# Fitting a minibinder to a luciferase-like protein

The starting design is an 80-residue minibinder that lays its first strand alongside a strand of the target, a luciferase-like domain-containing protein from Corynebacterium variabile. Every structure and every effect on binding described here comes from computation, not measurement.

Target sequence: MFTLGSSGNSAGFAGQLGIGYAFAGFINPRAAKAALRSYRESFTATPFGPGTPQIILALNIVAAPTEEEALTLTWPNRAMWADLRAGKPGPVPLLADAASSLSQEQKDIPVHVEGLMLPQCLAGTPDSLRGQLRPFAEKFGVTEIMVQDALNDPELRSRSRALIAEALAGL

Starting binder: MIRVSFAIAIFPDENSVALVKPVRLGGEVRLYFYPSPNLDGSSISEAVRNDPEEYEKLKKEAEEFGSDLEDILEELRKYS

Backbone model:
């Protein structure tokens, strides 16, 4: 049994119940460190759960053969979130539409893990993603990385998923 | 060893989210459901059906998992 949350309150509750915890890093990435720590610190084995901490880290991740292309693949999700924060919820736009609507500042928002801080959208080549995610996953005892990629182009999405699976194999 | 999986994110309203992980087992697709607290499958199904753009997006995503969106929505009712 798992519960999905994006804050420290849900993490503490899941730990006290001894159930699995899924963290929505694609919603509130900056709370990940505190939430996962809270879950692990509060964890008590109970009849309701698996007896050990189980952590799903749910992330927006996209991959491409180059760092430059991987960055551009984050723009559709970024544009959707910008619209949502402006009170204009809607579908994930096409890449060309996102490229037209985002400011240069929005296009350049960091996509890499830095100092155990997760970005809203992670992007990179397979080697880059492996190097970014291994230290975080080891530090917090992550048992599964669950990818929500928000790509509308099925060929780009299929390629991105294959590259992510390659990158994270054997972590 | 860390598992890697791919999931569909569904937003029934601005304060709720669910992750649906389609898994192929023995030639069948099974759904693993990860709701935020107090969310049920009937509410998710209604929200998806009332949003034509989200419905079409999710339909395409389900097809890539080898699934029909309507089968996914019917299975989600088990979480009511």
């Amino acid at each position: 049994m798992f519960t999905l949350g994006s804050s420290g309150n849900s993490a503490g509750f899941a730990g006290q119940l001894g159930i699995g915890y899924a963290f929505a890093g694609f919603i509130n990435p900056r709370a990940a460190k505190a939430a996962l720590r809270s879950y692990r610190e509060s964890f008590t084995a109970t009849p309701f759960g698996p007896g050990t901490p189980q952590i799903i880290l749910a992330l927006n991740i996209v991959a491409a053969p180059t760092e430059e292309e991987a960055l551009t693949l984050t723009w559709p999700n970024r544009a959707m979130w910008a619209d949502l924060r402006a009170g204009k919820p809607g579908p994930v736009p096409l890449l060309a539409d996102a490229a037209s609507s985002l400011s240069q500042e929005q296009k350049d928002i960091p996509v890499h893990v830095e100092g155990l801080m997760l970005p809203q959208c992670l992007a990179g080549t397979p080697d880059s993603l492996r190097g970014q995610l291994r230290p975080f996953a080891e530090k917090f005892g992550v048992t599964e990385i669950m990818v929500q990629d928000a790509l509308n182009d099925p060929e780009l999405r299929s390629r991105s998923r294959a590259l992510i699976a390659e990158a994270l194999a054997g972590l | 060893m860390i598992r890697v999986s791919f999931a569909i994110a569904i937003f029934p309203d601005e304060n709720s989210v669910a992750l649906v992980k389609p898994v192929r087992l023995g030639g069948e697709v099974r759904l693993y459901f990860y709701p935020s607290p107090n969310l049920d499958g009937s509410s998710i199904s209604e929200a998806v059906r009332n949003d034509p753009e989200e419905y079409e997006k999710l339909k395409k995503e389900a097809e890539e998992f080898g699934s029909d969106l309507e089968d996914i929505l019917e299975e989600l009712r088990k979480y009511s």

The binder's Arg3, Ser5 and Ala7 make backbone hydrogen bonds with the target's Thr143, Ile145 and Val147. Around this pairing, the binder's Ile2, Val4 and Phe6 reach toward target helices, while its Leu19 and Tyr34 cover the target's Met146. Each round makes replacements in the incumbent, the best design so far, and is judged against it.

## Round 1: Met1 to serine, Ser36 to phenylalanine, Phe65 to tyrosine

The binder's Met1 grazes the target's Thr143 and Leu171, Ser36 grazes its Leu4, and Phe65 its Arg161. What happens with serine in place of Met1, phenylalanine in place of Ser36 and tyrosine in place of Phe65?

The variant is expected to be a weaker binder. It has no reliable pose, and such light original contacts do little to explain why.

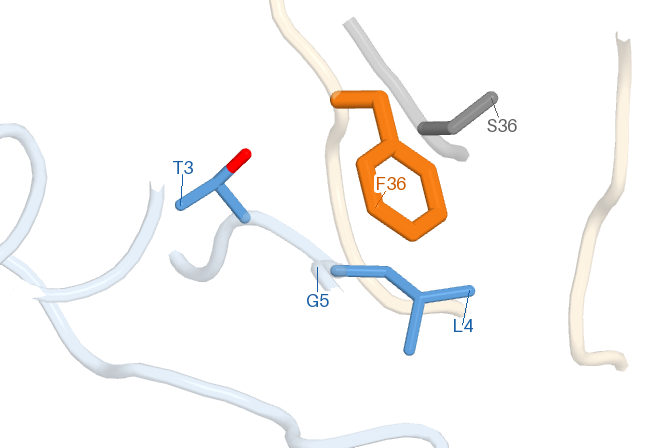
Phenylalanine in place of Ser36, overlaid on the earlier pose near target Thr3, Leu4 and Gly5, with the old side chain gray, the new one orange and target residues blue. Dashes in these pictures mark polar contacts in a single prediction; the description keeps to bonds found in a majority of the models.

## Round 2: Leu19 to phenylalanine, Lys21 and Lys57 to tyrosine

The binder's Leu19 rests against target Leu4, Phe26 and Met146. Lys21 lies on Met146 and forms a salt bridge with target Glu144, while Lys57 has no lasting contact. How does the design fare with phenylalanine in place of Leu19 and tyrosine in place of both lysines?

It is expected to bind more weakly, and its placement is uncertain. Tyrosine cannot keep the salt bridge, and phenylalanine may crowd the space that leucine fills.

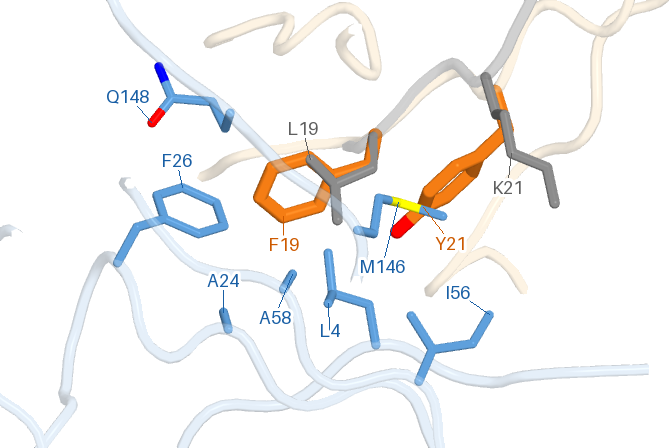
Phenylalanine and tyrosine in place of Leu19 and Lys21, overlaid on the earlier pose near target Leu4, Phe26 and Met146.

## Round 3: Ile2 to tyrosine, Val17 to isoleucine, Ala18 to serine

The binder's Ile2 nestles against target Glu144, Ile145 and Leu171, sharing a backbone hydrogen bond with the last. Val17 meets target Phe26 and Ile27, and Ala18 brushes target Leu4. What follows from tyrosine in place of Ile2, isoleucine in place of Val17 and serine in place of Ala18?

A much weaker binder is expected, with no dependable pose. Tyrosine may fit poorly where the compact isoleucine sits, though the other replacements could contribute.

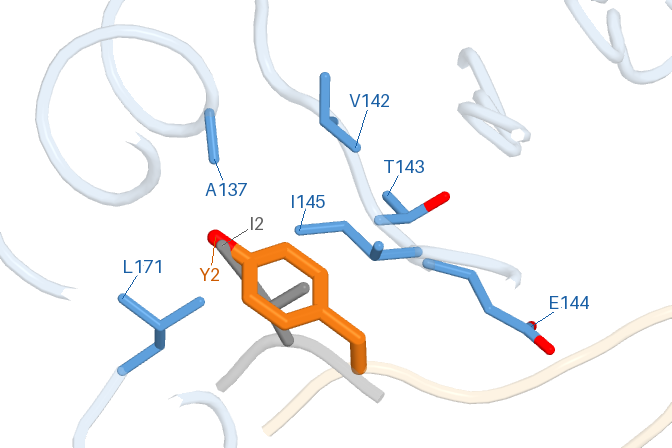
Tyrosine in place of Ile2, near target Glu144, Ile145 and Leu171.

## Round 4: Val4 to isoleucine, Phe6 to leucine, Ser36 to asparagine

The binder's Val4 touches target Leu168, Phe6 lies against target Val147, Arg161 and Ile164, and Ser36 skims target Leu4. What comes of isoleucine in place of Val4, leucine in place of Phe6 and asparagine in place of Ser36?

This design is expected to be a weaker binder and cannot be placed reliably. Both strand residues remain hydrophobic, so their shape may matter as well as their chemistry.

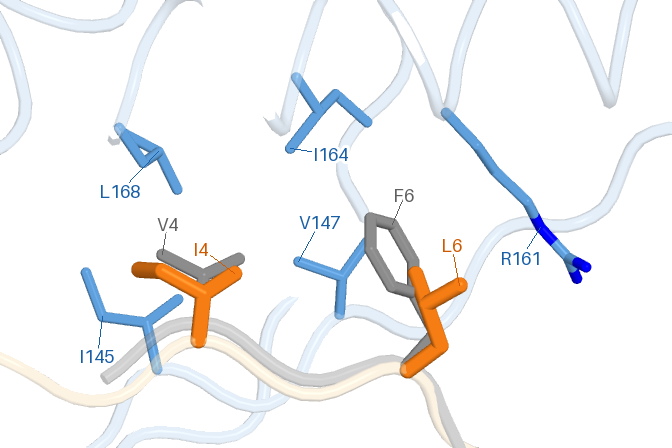
Isoleucine and leucine in place of Val4 and Phe6, near target Val147, Arg161, Ile164 and Leu168.

## Round 5: Lys21 and Lys60 to tyrosine, Tyr34 to isoleucine

The binder's Lys21 meets target Glu144 and Met146, Tyr34 covers target Phe2, Ile56 and Met146, and Lys60 just reaches target Arg157. What about tyrosine in place of both lysines and isoleucine in place of Tyr34?

Weaker binding is predicted, without a trustworthy pose. Losing a salt bridge and a broad ring together may loosen the hold around Met146.

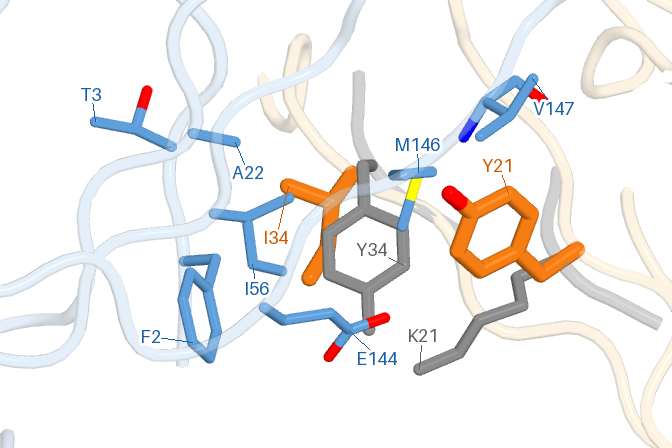
Tyrosine and isoleucine in place of Lys21 and Tyr34, overlaid on the earlier pose near target Phe2, Ile56, Glu144 and Met146.

## Round 6: Ile2 to asparagine, Ser5 to tyrosine, Ser36 to phenylalanine

The binder's Ile2 sits against target Glu144, Ile145 and Leu171, and Ser36 near target Leu4. Ser5 hydrogen-bonds to target Glu144 and pairs its backbone with Ile145 and Val147. How do asparagine in place of Ile2, tyrosine in place of Ser5 and phenylalanine in place of Ser36 work out?

The result is expected to be a much weaker binder, and no pose is convincing. Polar asparagine probably suits the hydrophobic niche poorly, and a ring at position 5 could obstruct the strand pairing.

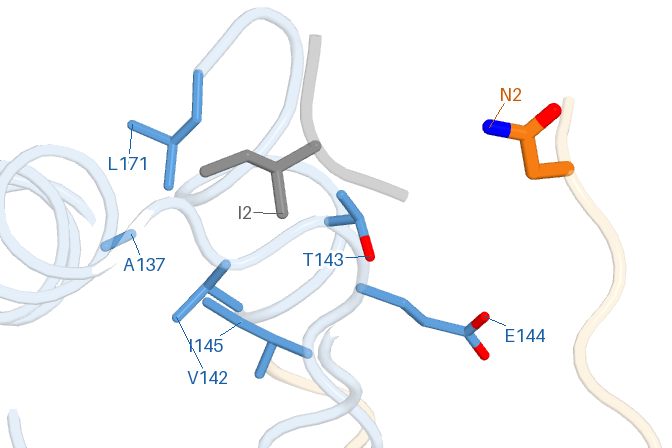
Asparagine in place of Ile2, overlaid on the earlier pose near target Glu144, Ile145 and Leu171.

## Round 7: Met1 to asparagine

The binder's first residue only brushes target Thr143 and Leu171. Does asparagine in place of Met1 matter?

It does: the variant is expected to be a much stronger binder and becomes the incumbent. Asn1 keeps those light contacts and also grazes target Gly170, too small a difference to explain the gain. A polar residue may suit this chain end, although serine here, with other replacements, brought no predicted benefit.

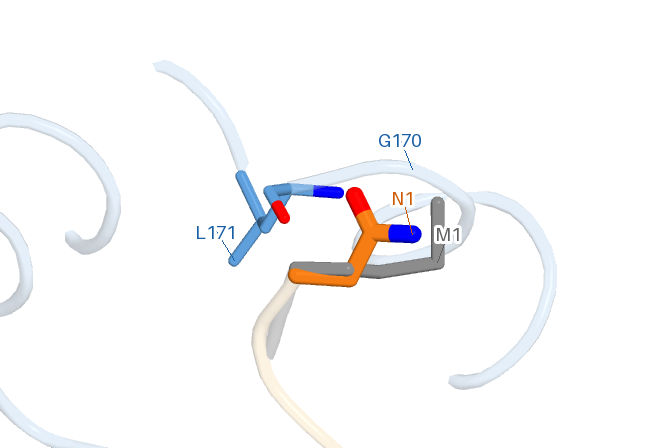
Asparagine in place of Met1, beside target Gly170 and Leu171.

## Round 8: Arg3 to isoleucine, Val4 to leucine, Glu64 to phenylalanine

In the incumbent, Arg3 pairs its backbone with target Thr143 and Ile145 and leans on Glu144. Val4 meets target Leu168, and Glu64 forms salt bridges with target Arg157 and Arg161. What do isoleucine in place of Arg3, leucine in place of Val4 and phenylalanine in place of Glu64 bring?

They give what is expected to be a much weaker binder, its position unresolved. Removing the charge that complements the arginines is one plausible cause, and reshaping the paired strand is another.

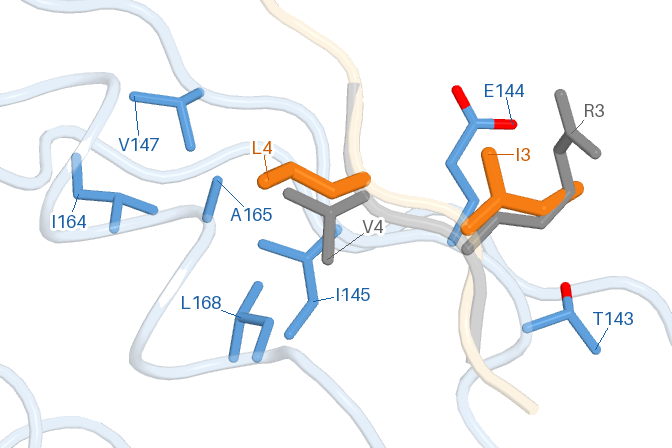
Isoleucine and leucine in place of Arg3 and Val4, near target Thr143, Glu144, Ile145 and Leu168.

## Round 9: Arg30 to valine

The binder's Arg30, on its fourth strand, makes no consistent contact with the target. What does valine in place of Arg30 do?

The design is expected to be a much weaker binder. Valine makes no lasting contact either, so the interface offers no explanation. The arginine may support the binder's own fold or charge balance.

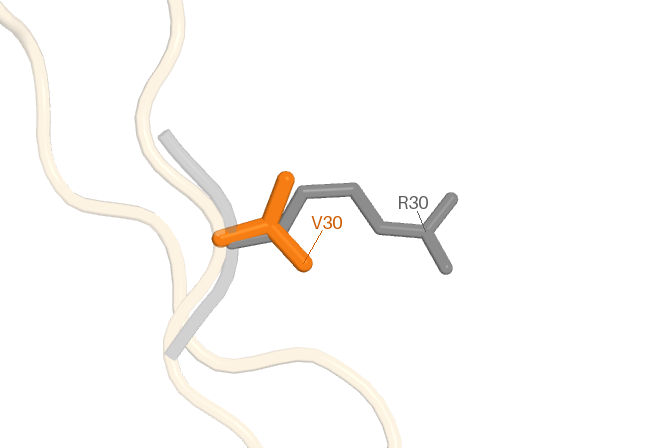
Valine in place of Arg30, with no target residue close enough to draw.

## Round 10: Tyr34 to phenylalanine, Ser36 to proline, Glu64 to lysine

The binder's Tyr34 covers target Phe2, Ile56 and Met146, Ser36 skims target Leu4, and Glu64 pairs with target Arg157 and Arg161. Where do phenylalanine in place of Tyr34, proline in place of Ser36 and lysine in place of Glu64 lead?

Binding is expected to be much weaker, and the pose is unreliable. Lysine would face arginines of its own charge, while proline may constrain the loop unfavorably.

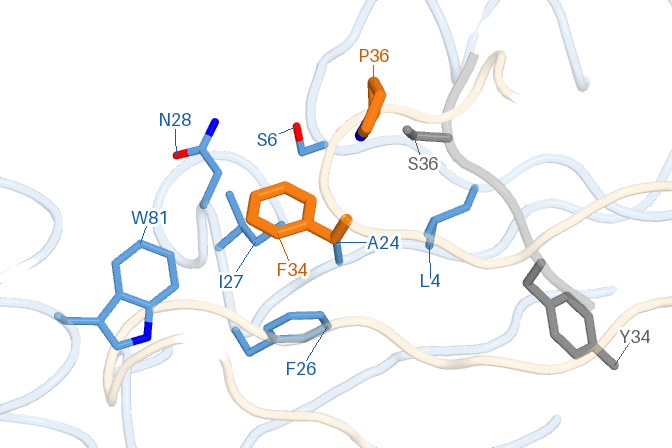
Phenylalanine and proline in place of Tyr34 and Ser36, overlaid on the earlier pose near target Leu4, Phe26 and Ile27.

## Round 11: Tyr34 to glutamate, Glu61 to lysine, Glu64 to glutamine

The binder's Glu61 sits near the similarly charged target Asp149, between-chain neighbors for Tyr34 are still Phe2, Ile56 and Met146, and Glu64 still meets Arg157 and Arg161. What is the effect of glutamate in place of Tyr34, lysine in place of Glu61 and glutamine in place of Glu64?

Here a much weaker binder is expected, with no clear placement. A charge on the hydrophobic patch and the loss of Glu64's salt bridges could outweigh any relief near Asp149.

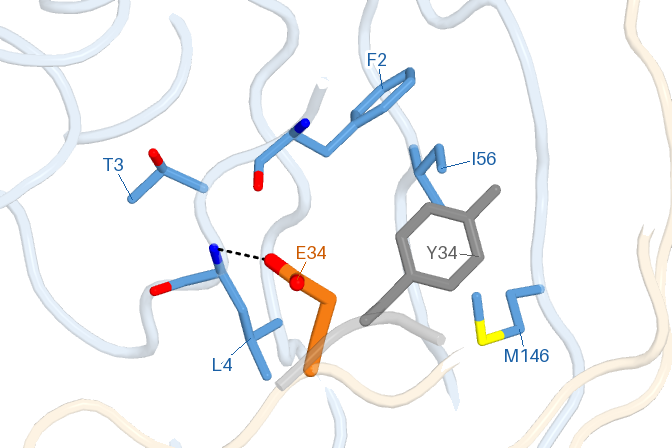
Glutamate in place of Tyr34, near target Phe2, Ile56 and Met146.

## Round 12: Phe6 to tyrosine

The binder's Phe6 fits against target Val147, Arg161 and Ile164. What does one added hydroxyl do, with tyrosine in place of Phe6?

The variant is expected to be a much weaker binder. Tyr6 still meets Val147 and Arg161 and hydrogen-bonds to the backbone of Arg161, but it loses Ile164. Together with the earlier leucine variant, this suggests a site closely fitted to phenylalanine, where a new hydrogen bond does not repay disturbed packing.

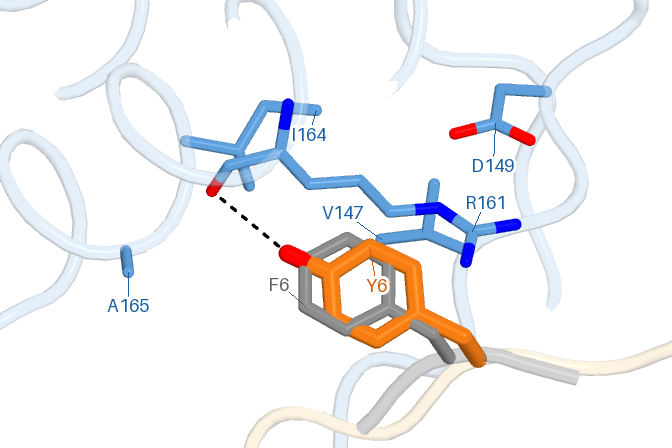
Tyrosine in place of Phe6, near target Val147, Arg161 and Ile164.

## Round 13: Glu14 to alanine, Leu19 to phenylalanine, Lys21 to proline

The binder's Glu14 rests on target Trp81 and forms a salt bridge with Arg85. Leu19 touches target Leu4, Phe26 and Met146, and Lys21 meets Glu144 and Met146. What happens with alanine in place of Glu14, phenylalanine in place of Leu19 and proline in place of Lys21?

The expectation is a much weaker binder, lacking a settled pose. Neither alanine nor proline can form a salt bridge, and proline, having no backbone amide hydrogen, may also disrupt its strand.

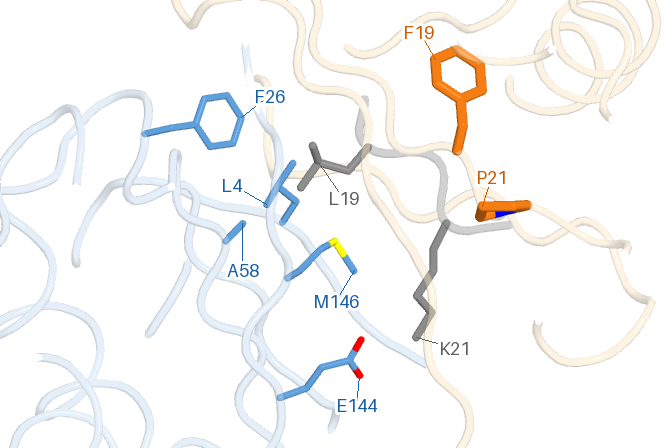
Phenylalanine and proline in place of Leu19 and Lys21, overlaid on the earlier pose near target Phe26, Glu144 and Met146.

## Round 14: Leu25 to lysine, Pro35 to leucine, Glu61 to lysine

The binder's Leu25 has no regular target contact, Pro35 brushes target Leu4, and Glu61 lies near target Asp149. How does it go with lysine in place of Leu25, leucine in place of Pro35 and lysine in place of Glu61?

This variant is expected to be a stronger binder, and all three replacements join the incumbent. Leu35 makes a backbone hydrogen bond with Leu4, plausibly because leucine has the amide hydrogen that proline lacks. Lys61 forms a salt bridge with Asp149 and hydrogen-bonds to its backbone, while Lys25 stays out of steady contact.

There are possible costs: Lys61 approaches the positive target Arg161, the binder's Glu64 now lies near Asp149, and its Glu53 leaves target Pro91. The new bonds probably outweigh these, but no replacement can be credited alone.

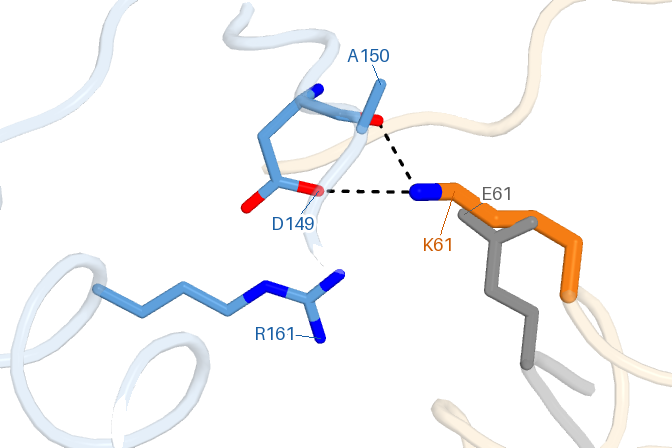
Lysine in place of Glu61, near target Asp149, Ala150 and Arg161.

## Round 15: Glu54 to tyrosine, Lys60 to glutamate, Ser67 to valine

None of the incumbent's Glu54, Lys60 and Ser67 touches the target consistently. What comes of tyrosine in place of Glu54, glutamate in place of Lys60 and valine in place of Ser67?

A stronger binder is expected, and this design becomes the incumbent. The new residues make no steady target contacts either, so any benefit may be indirect, perhaps through the binder's second helix and the loop after it.

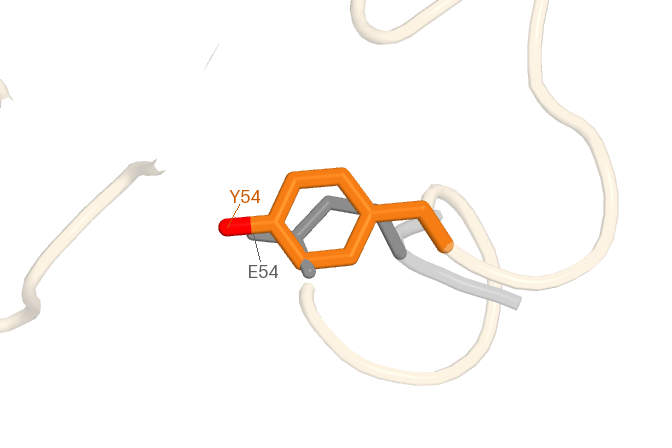
Tyrosine in place of Glu54, with no target residue close enough to draw.

## Round 16: Lys57 to arginine

The binder's Lys57 now lightly touches target Met80 and Gly90. What changes with arginine in place of Lys57?

The variant is expected to be about as strong a binder as the incumbent, so lysine stays. Arg57 settles against target Gly90 and Pro91, but with the same charge and only a shift in peripheral contact, it apparently adds little.

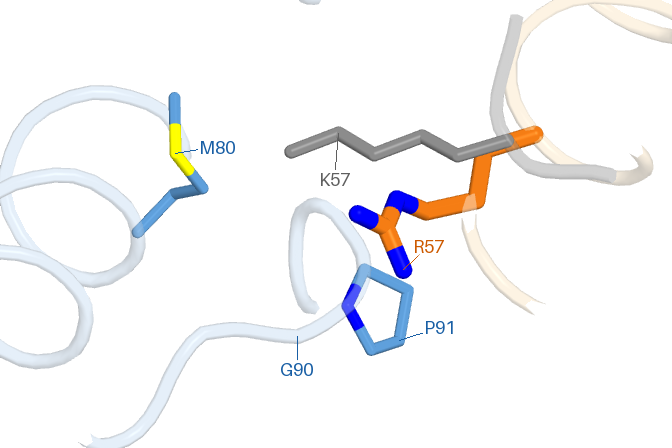
Arginine in place of Lys57, near target Met80, Gly90 and Pro91.

## What the target asks of a binder

The best design comes from round 15 and carries Asn1, Lys25, Leu35, Tyr54, Glu60, Lys61 and Val67. It is expected to be a much stronger binder than the start, and its interface is predicted with confidence.

Final binder: NIRVSFAIAIFPDENSVALVKPVRKGGEVRLYFYLSPNLDGSSISEAVRNDPEYYEKLKEKAEEFGVDLEDILEELRKYS

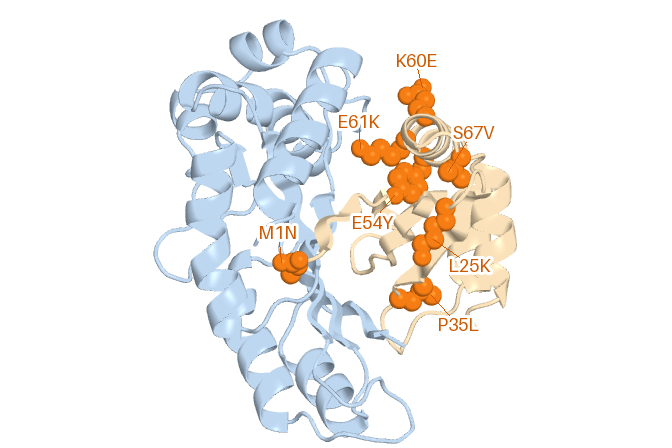
The final complex, with the target pale blue, the binder pale orange and side chains that differ from the start as orange spheres.

The predictions favor a binder strand paired with the target from Thr143 to Val147, with a small serine at binder position 5 and closely fitted hydrophobic side chains around it: Ile2 against target Ile145 and Leu171, Val4 against Leu168, and Phe6 against Val147 and Ile164. They also favor keeping the binder's Leu19 and Tyr34 over target Met146, and its Phe11 and Val17 against target Phe26. The preferred charges are complementary, with binder Lys21 at target Glu144, Lys61 at Asp149, and Glu64 at Arg157 and Arg161. Asparagine is favored at binder position 1, and position 35 may benefit from a backbone free to bond with target Leu4.

The clearest replacements to avoid, each modelled alone, are tyrosine in place of Phe6 and valine in place of Arg30. Evidence from grouped replacements is less specific, but it argues against reshaping the hydrophobic contacts or removing the salt bridges of the binder's Lys21 and Glu64.